# Side-chain swaps in a nanobody against a DUF2187 domain-containing protein

Target, a DUF2187 domain-containing protein from Bacillota (possibly one domain of it): MEKEKLHIGDQVTCSVKEDMDAPFEGVVEKVYENSALLSITQYASADRTHAMELNHKIVVSLARMKMAKKQAHQAKEA

Starting nanobody: EVQLLESGGGEVQPGGSLRLSCAASGFTVSDAWMSWYRQAPGKQREWVSTIDDDGDTYYAESVKGRFTISRDNAKNTLYLQMSSLRAEDTAVYYCAKWEKPGGPDELNGYEYWGQGTLVTVKP

The predicted pose of the binder on its target:
Amino acid sequence: MEKEKLHIGDQVTCSVKEDMDAPFEGVVEKVYENSALLSITQYASADRTHAMELNHKIVVSLARMKMAKKQAHQAKEA
Amino acid sequence: EVQLLESGGGEVQPGGSLRLSCAASGFTVSDAWMSWYRQAPGKQREWVSTIDDDGDTYYAESVKGRFTISRDNAKNTLYLQMSSLRAEDTAVYYCAKWEKPGGPDELNGYEYWGQGTLVTVKP
């Protein structure tokens, strides 16, 4: 993921095996130089405890995310 | 109504191969996140693999390189091709469809589950 393409409010798909067993979706809350703070919004049932332990927040490297496929969603800025 | 029906389980020797199928109805497989899970006797259900709605695939480390998730949109069917099977792969395998949250205030990972298909890898 290139930093220029990522904005607050964007939905992204992430795979961070150190914290979450399966892939998950998050919404961007803050963009840093090489990472972003996300709110975890969709996750596999196997990761429910992991998401609760993270308080549904995670910092993810830009290299480990991609823009989520949109389904009639409107992009909104914070 | 969402329905998922797994099939293709059976007995196999170590090193063998099986292909599991999950026939889906009530939704389009290619529009959803679809997963395989497994549960060995006396153990917790564990995640095996996911194919997302972009077609990208993800695997648990224990199966990476040996299992392949795929789908056939014409048959609305999810597959798990298993190879190089080991005794520790013995489990009931479940197909799952990830249900998206109903609105912005709802955070859920609700999944619809099939009834499962048994895979036994002989010791």

The site on the target combined a nonpolar patch around Pro23 and Phe24, a positively charged region at Lys66 and Lys69, and a largely polar stretch from Thr41 to Arg48, which ran from a strand through a loop into a helix. Numbering is sequential along each chain and follows no antibody scheme.

In the starting nanobody, Trp33 of CDR1, framework Trp47, and Thr50 and Tyr58 of CDR2 gathered around target Pro23. The aspartates of CDR2 faced target Lys66 and Lys69, while Trp98, Pro101 and Glu111 of CDR3 met the polar stretch. All structures and binding effects described here were predicted by computer, and none was measured in a laboratory.

## Step 1: Thr50→Tyr

The predicted effect of Thr50→Tyr, in CDR2 of the starting design, was strongly negative. The threonine had rested against target Pro23, whereas the tyrosine variant could not be placed reliably on the target. A large aromatic ring probably did not fit among the binder side chains already surrounding that proline. Thr50 stayed.

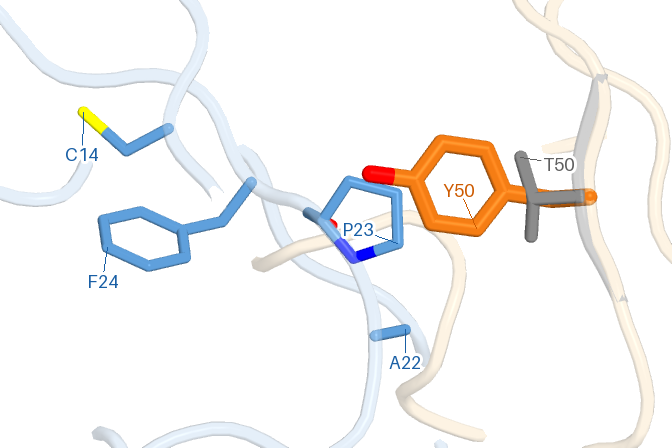
Thr50→Tyr laid onto the earlier design's pose, with the old side chain in gray, the new one in orange, and target Cys14, Ala22, Pro23 and Phe24 in blue. Dashes in these pictures mark polar contacts in a single prediction; some don't hold up in repeat predictions, and the text doesn't count them.

## Step 2: Asp52→Glu/Asp53→Glu

With Asp52→Glu/Asp53→Glu in CDR2, predicted affinity was lower than for the start. Binder Asp52 had formed a salt bridge with target Lys66, and Asp53 had lain against target Lys69, hydrogen-bonding to it through the binder backbone. The variant gave no dependable structure of the complex and was dropped. Glutamate keeps the charge but adds a methylene group, so reach seemed to matter at one or both positions.

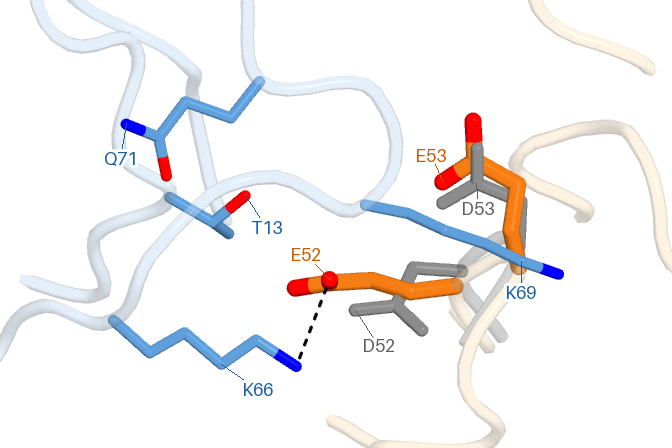
Asp52→Glu/Asp53→Glu beside target Thr13, Lys66, Lys69 and Gln71.

## Step 3: Thr50→Met

Thr50→Met was predicted to diminish binding relative to the start. What became of the contact with target Pro23 was unclear, because the variant's binding position was uncertain. Methionine is flexible and nonpolar, which may explain why it cost less than tyrosine. Both results suggested a space suited to a compact side chain, and threonine was kept.

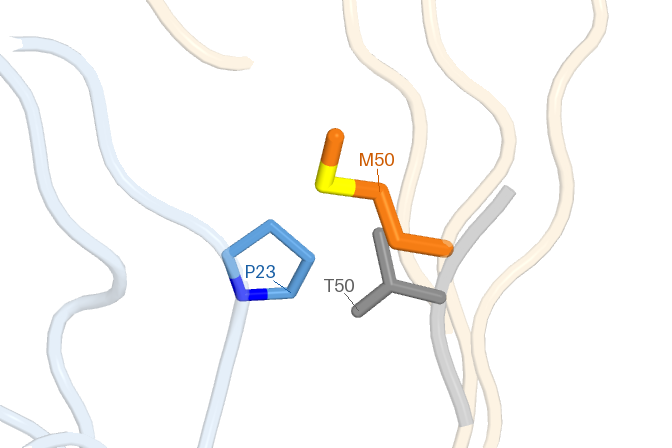
Thr50→Met next to target Pro23.

## Step 4: Asp54→Ser/Asp56→Tyr

Computed binding went down sharply when the start received Asp54→Ser/Asp56→Tyr. These CDR2 aspartates had paired with target Lys66, and Asp54 had also touched target Lys69. No trustworthy arrangement emerged for the variant, which was set aside. Serine and tyrosine can form hydrogen bonds but cannot balance a lysine's charge, so lost electrostatic attraction was a likely cause.

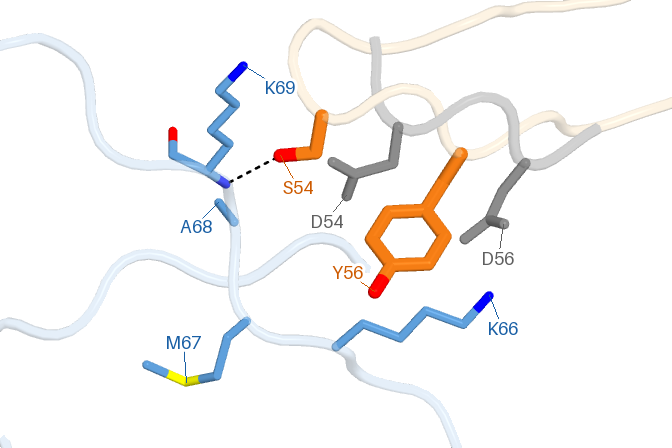
Asp54→Ser/Asp56→Tyr with target Lys66, Met67, Ala68 and Lys69.

## Step 5: Asp52→Glu/Asp54→Trp

The CDR2 pair Asp52→Glu/Asp54→Trp was predicted to be very harmful. Both original residues had been salt-bridged to target Lys66, and their replacements could not be located with confidence. Lengthening one acid while turning the other into a bulky neutral ring plausibly disturbed the charge pairing, though their shares could not be separated. The start remained the best design so far.

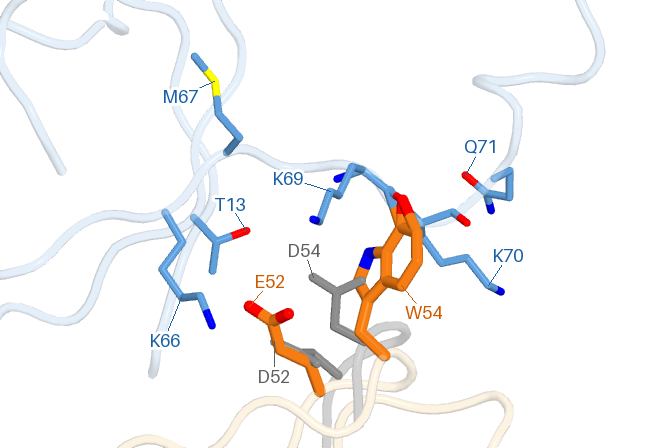
Asp52→Glu/Asp54→Trp near target Thr13, Lys66, Met67 and Lys69.

## Step 6: Asn108→Gly

Asn108→Gly, in CDR3, was predicted to boost binding over the start. The asparagine had made no lasting contact with the target, but the glycine's backbone hydrogen-bonded to target Tyr43. Binder Tyr37 and Glu111 also gained hydrogen bonds to the backbone of target Ser45. Lacking a side chain, glycine can adopt unusual backbone angles, and it may have let the loop settle closer to the polar stretch. This variant became the best design so far.

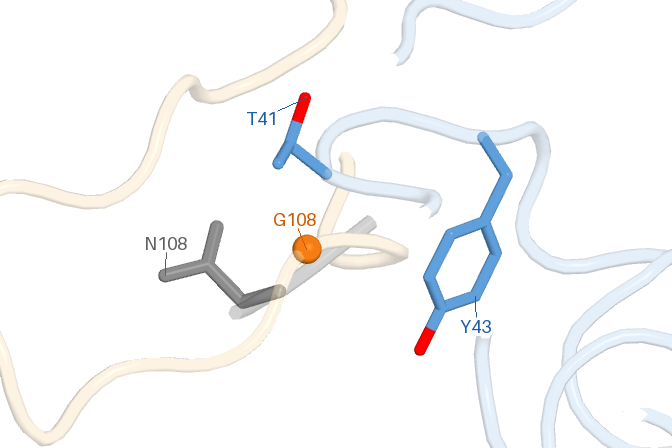
Asn108→Gly beside target Thr41 and Tyr43.

## Step 7: Trp33→Asn/Asp54→Phe

Adding Trp33→Asn/Asp54→Phe to the Gly108 design made predicted affinity much lower. In CDR1, Trp33 had covered target Thr13, Pro23, Phe24 and Glu25, while Asp54 in CDR2 had engaged target Lys66 and Lys69. The new complex was too uncertain for contacts to be read. Losing the broad ring, the negative charge or both could have been responsible, and neither swap was kept.

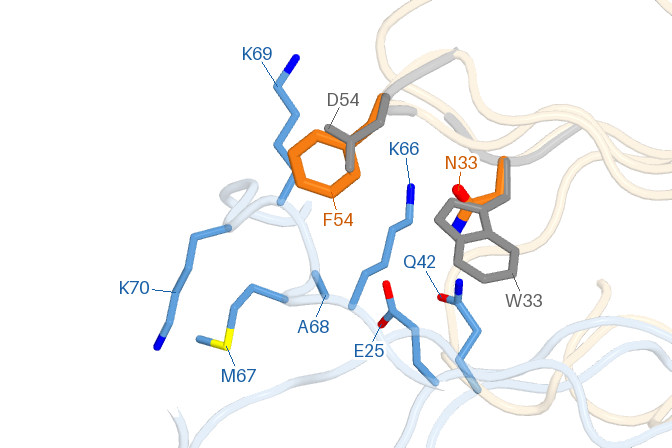
Trp33→Asn/Asp54→Phe laid onto the earlier design's pose, with target residues including Glu25, Gln42, Lys66 and Lys69.

## Step 8: Trp98→Leu/Gly102→Pro

In CDR3, Trp98→Leu/Gly102→Pro had a positive predicted effect on the Gly108 design. Binder Trp98 had lain against target Gln42, Tyr43 and Ala44, and leucine retained Gln42 and Tyr43. Position 102 had no persistent contact with the target before or after, so the contacts did not explain the gain. Leucine may have fitted more easily, or proline may have stiffened the loop, but neither swap was tested alone. Both were carried forward.

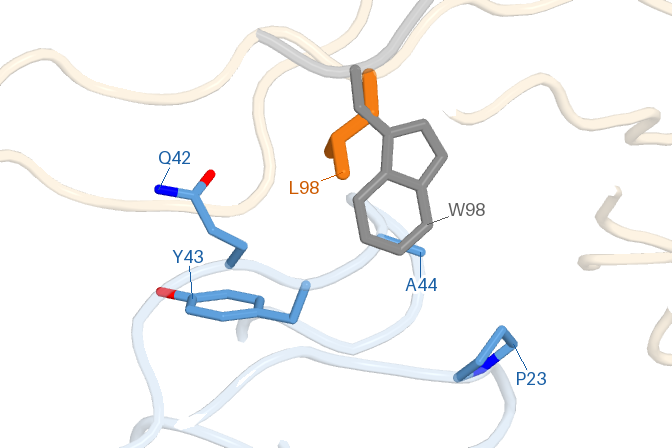
Trp98→Leu with target Pro23, Gln42, Tyr43 and Ala44.

## Step 9: Leu98→Tyr

With Leu98→Tyr, computed binding went up from the step 8 design. Tyrosine kept leucine's packing against target Gln42 and Tyr43 and added a hydrogen bond to the Tyr43 backbone. A ring bearing a hydroxyl seemed well suited to a surface offering both packing and exposed peptide groups.

Other contacts changed too. Binder Leu107 now leaned on target Thr41 and His56, and binder Gly108 traded its bond to target Tyr43 for a backbone-to-backbone bond with Thr41. Binder Gly109 lost its backbone bond with target Tyr43, and binder Tyr37 lost its packing against target Ala46. The variant took over as the best design so far.

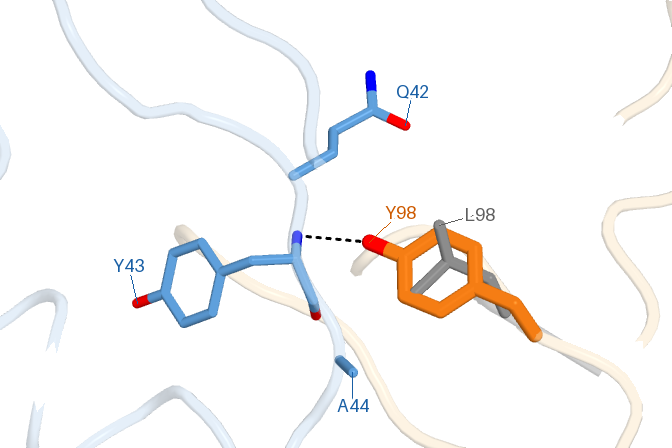
Leu98→Tyr beside target Gln42, Tyr43 and Ala44.

## Step 10: Asp53→Leu/Leu107→Pro

Asp53→Leu/Leu107→Pro was predicted to diminish binding greatly compared with the Tyr98 design. In CDR2, Leu53 still touched target Lys69, but the backbone hydrogen bond was gone. In CDR3, Pro107 kept leucine's contacts with target Thr41 and His56, while binder Lys100 lost its packing against target Gln42. Removing an acid near the target's lysines or constraining the loop with proline might each have contributed. The pair was discarded.

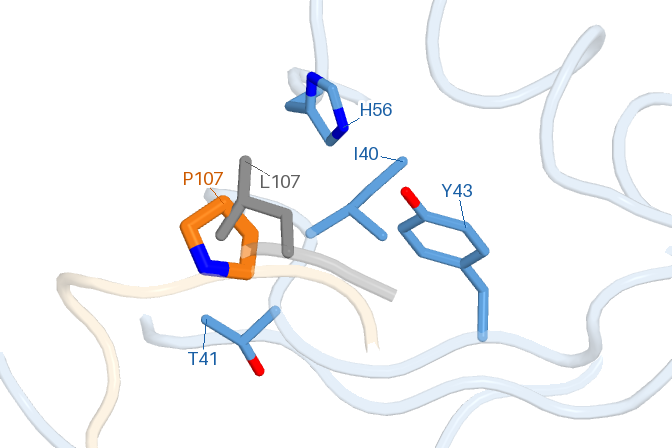
Leu107→Pro with target Ile40, Thr41, Tyr43 and His56.

## Step 11: Trp33→Lys/Gly109→Val

For Trp33→Lys/Gly109→Val, the predicted effect on the Tyr98 design was large and negative. In CDR1, Lys33 formed a salt bridge with target Glu25 but gave up tryptophan's broad packing over the Pro23 patch. In CDR3, Val109 pressed against target Gln42 and Tyr43, replacing glycine's backbone hydrogen bond to target Arg48. Binder Tyr98 lost both its packing and its hydrogen bond with target Tyr43, perhaps because valine crowded it. A surface salt bridge competes with water and was probably poor compensation. Neither swap went forward.

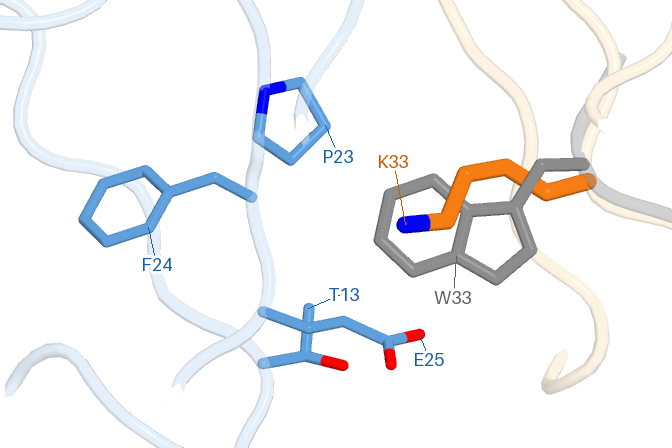
Trp33→Lys near target Thr13, Pro23, Phe24 and Glu25.

## Step 12: Glu111→Gly

After Glu111→Gly in CDR3, predicted affinity was far lower than for the best design so far. The glutamate had hydrogen-bonded to both the backbone and the side chain of target Ser45, and without it the nanobody had no well-defined position on the target. A carboxylate readily accepts hydrogen bonds from amides and hydroxyls, so it probably anchored CDR3 to the target's helix. Glu111 was retained.

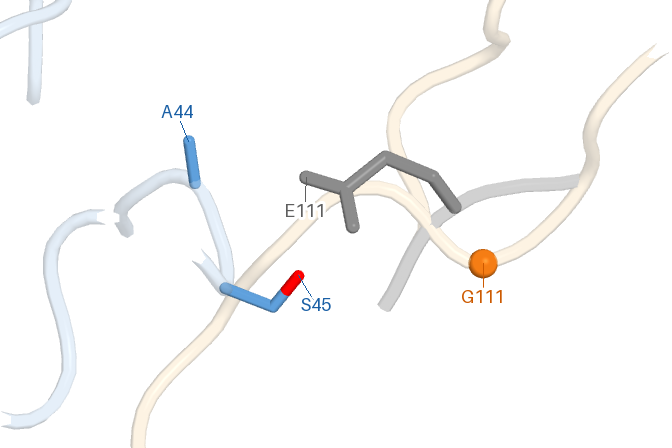
Glu111→Gly laid onto the earlier design's pose, beside target Ala44 and Ser45.

## Step 13: Tyr98→Thr/Gly108→Trp

Together, the CDR3 swaps Tyr98→Thr/Gly108→Trp were predicted to be highly harmful. Thr98 still reached target Gln42 but no longer Tyr43. Trp108 lay against target Tyr43 and lacked glycine's backbone bond with target Thr41. The nanobody shifted, and its Lys100 and Leu107 lost contact with target Gln42 and Thr41, respectively. Bulk at position 108 may have displaced the loop, although the shorter residue at 98 could also have mattered. The Tyr98 design stayed in place.

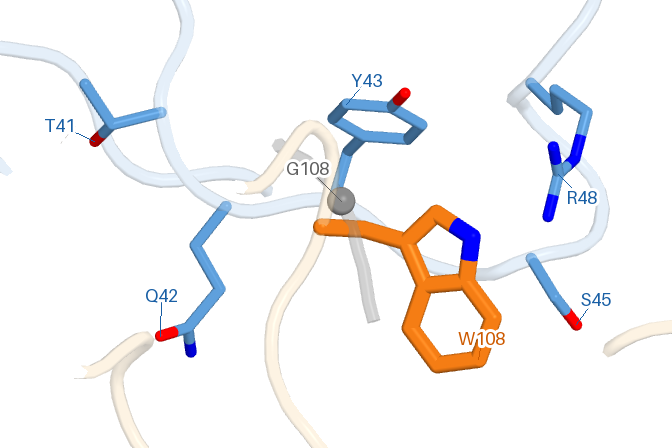
Gly108→Trp with target Thr41, Gln42, Tyr43, Ser45 and Arg48.

## Step 14: Pro104→Ser

Pro104→Ser sent computed binding steeply down from the best design so far. Neither residue at this CDR3 position touched the target consistently, so direct contacts could not account for the result. Binder Leu107 did lose its packing against target Thr41. Proline restricts the backbone, and here it may have held the loop in a useful shape. It was kept.

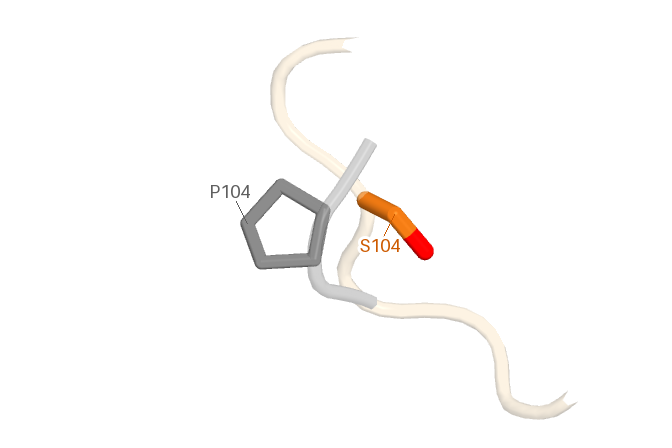
Pro104→Ser, with no target residue near enough to be drawn.

## Step 15: Asp52→Thr/Asp54→Ser

With Asp52→Thr/Asp54→Ser in CDR2, predicted affinity was much lower than for the Tyr98 design. The salt bridges from these positions to target Lys66 disappeared, leaving Thr52 grazing target Thr13 and Ser54 just brushing target Lys69. Binder Tyr58 gained packing against target Thr13, apparently too little to compensate. As in step 4, neutral hydroxyls seemed unable to stand in for charge, and the aspartates stayed.

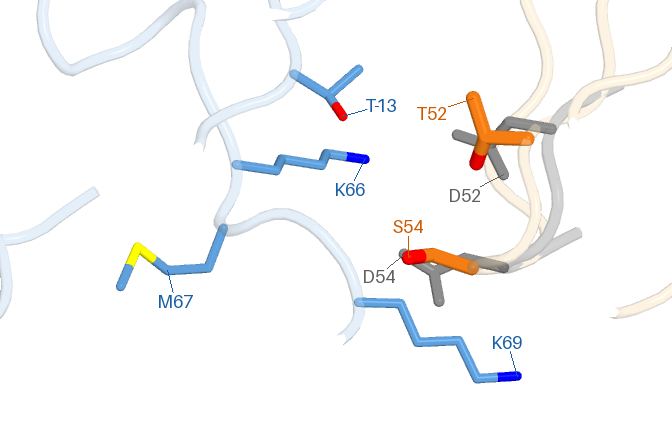
Asp52→Thr/Asp54→Ser beside target Thr13, Lys66, Met67 and Lys69.

## Step 16: Asp53→Leu/Lys100→Tyr

The predicted effect of Asp53→Leu/Lys100→Tyr on the Tyr98 design was negative. In CDR2, Leu53 touched target Lys69 and Gln71 but lacked aspartate's backbone hydrogen bond to Lys69. In CDR3, Lys100 had met only target Gln42, whereas Tyr100 lay against target Glu25, Gln42 and Gln71 and hydrogen-bonded to Glu25. Binder Tyr98 also gained a hydrogen bond to target Gln42. Losing Asp53 may have outweighed these additions, but neither swap was isolated, and both were dropped.

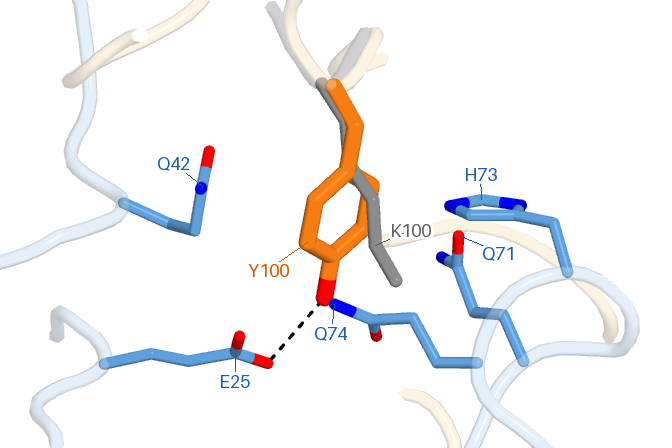
Lys100→Tyr with target Glu25, Gln42, Gln71, His73 and Gln74.

## The final design

The best design overall came from step 9. It differed from the start by Trp98→Tyr/Gly102→Pro/Asn108→Gly, its predicted affinity was much higher, and its interface was modelled with confidence.

Final nanobody: EVQLLESGGGEVQPGGSLRLSCAASGFTVSDAWMSWYRQAPGKQREWVSTIDDDGDTYYAESVKGRFTISRDNAKNTLYLQMSSLRAEDTAVYYCAKYEKPPGPDELGGYEYWGQGTLVTVKP

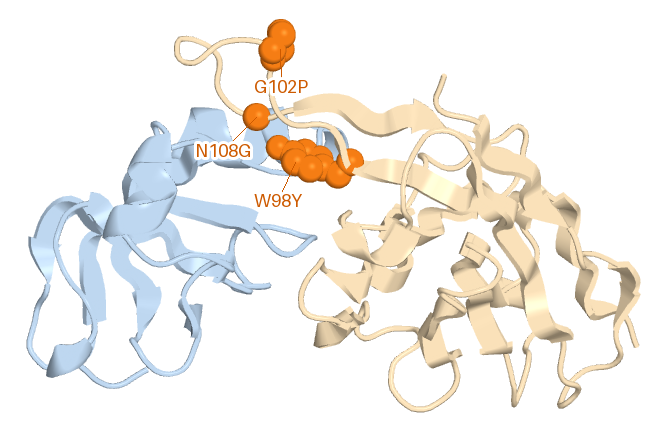
The whole final complex, with the target in pale blue, the binder in pale orange, and the side chains that differ from the start as orange spheres.

## What this target wants from a binder

Around target Pro23, the predictions favored a broad aromatic ring at binder position 33 and a compact residue such as threonine at 50. Binder Trp47 and Tyr58 completed that packing but were never varied. Opposite target Lys66 and Lys69, they favored aspartates at binder positions 52, 53, 54 and 56, although this evidence came entirely from paired swaps.

Along the target's polar stretch, the preferred CDR3 had tyrosine at 98 for packing and hydrogen bonding, leucine at 107, glycines at 108 and 109 for backbone contacts, and glutamate at 111 facing target Ser45. Binder Pro104 appeared to support the loop, while the separate contribution of Pro102 remained unknown.

The predictions argued against enlarging binder position 50, neutralizing or lengthening the CDR2 acids, and removing Trp33, Pro104 or Glu111. Variants with bulk at 108 or 109 also fared poorly. New contacts were no guarantee of higher predicted affinity when they came at the cost of existing packing, charge pairing or backbone hydrogen bonds.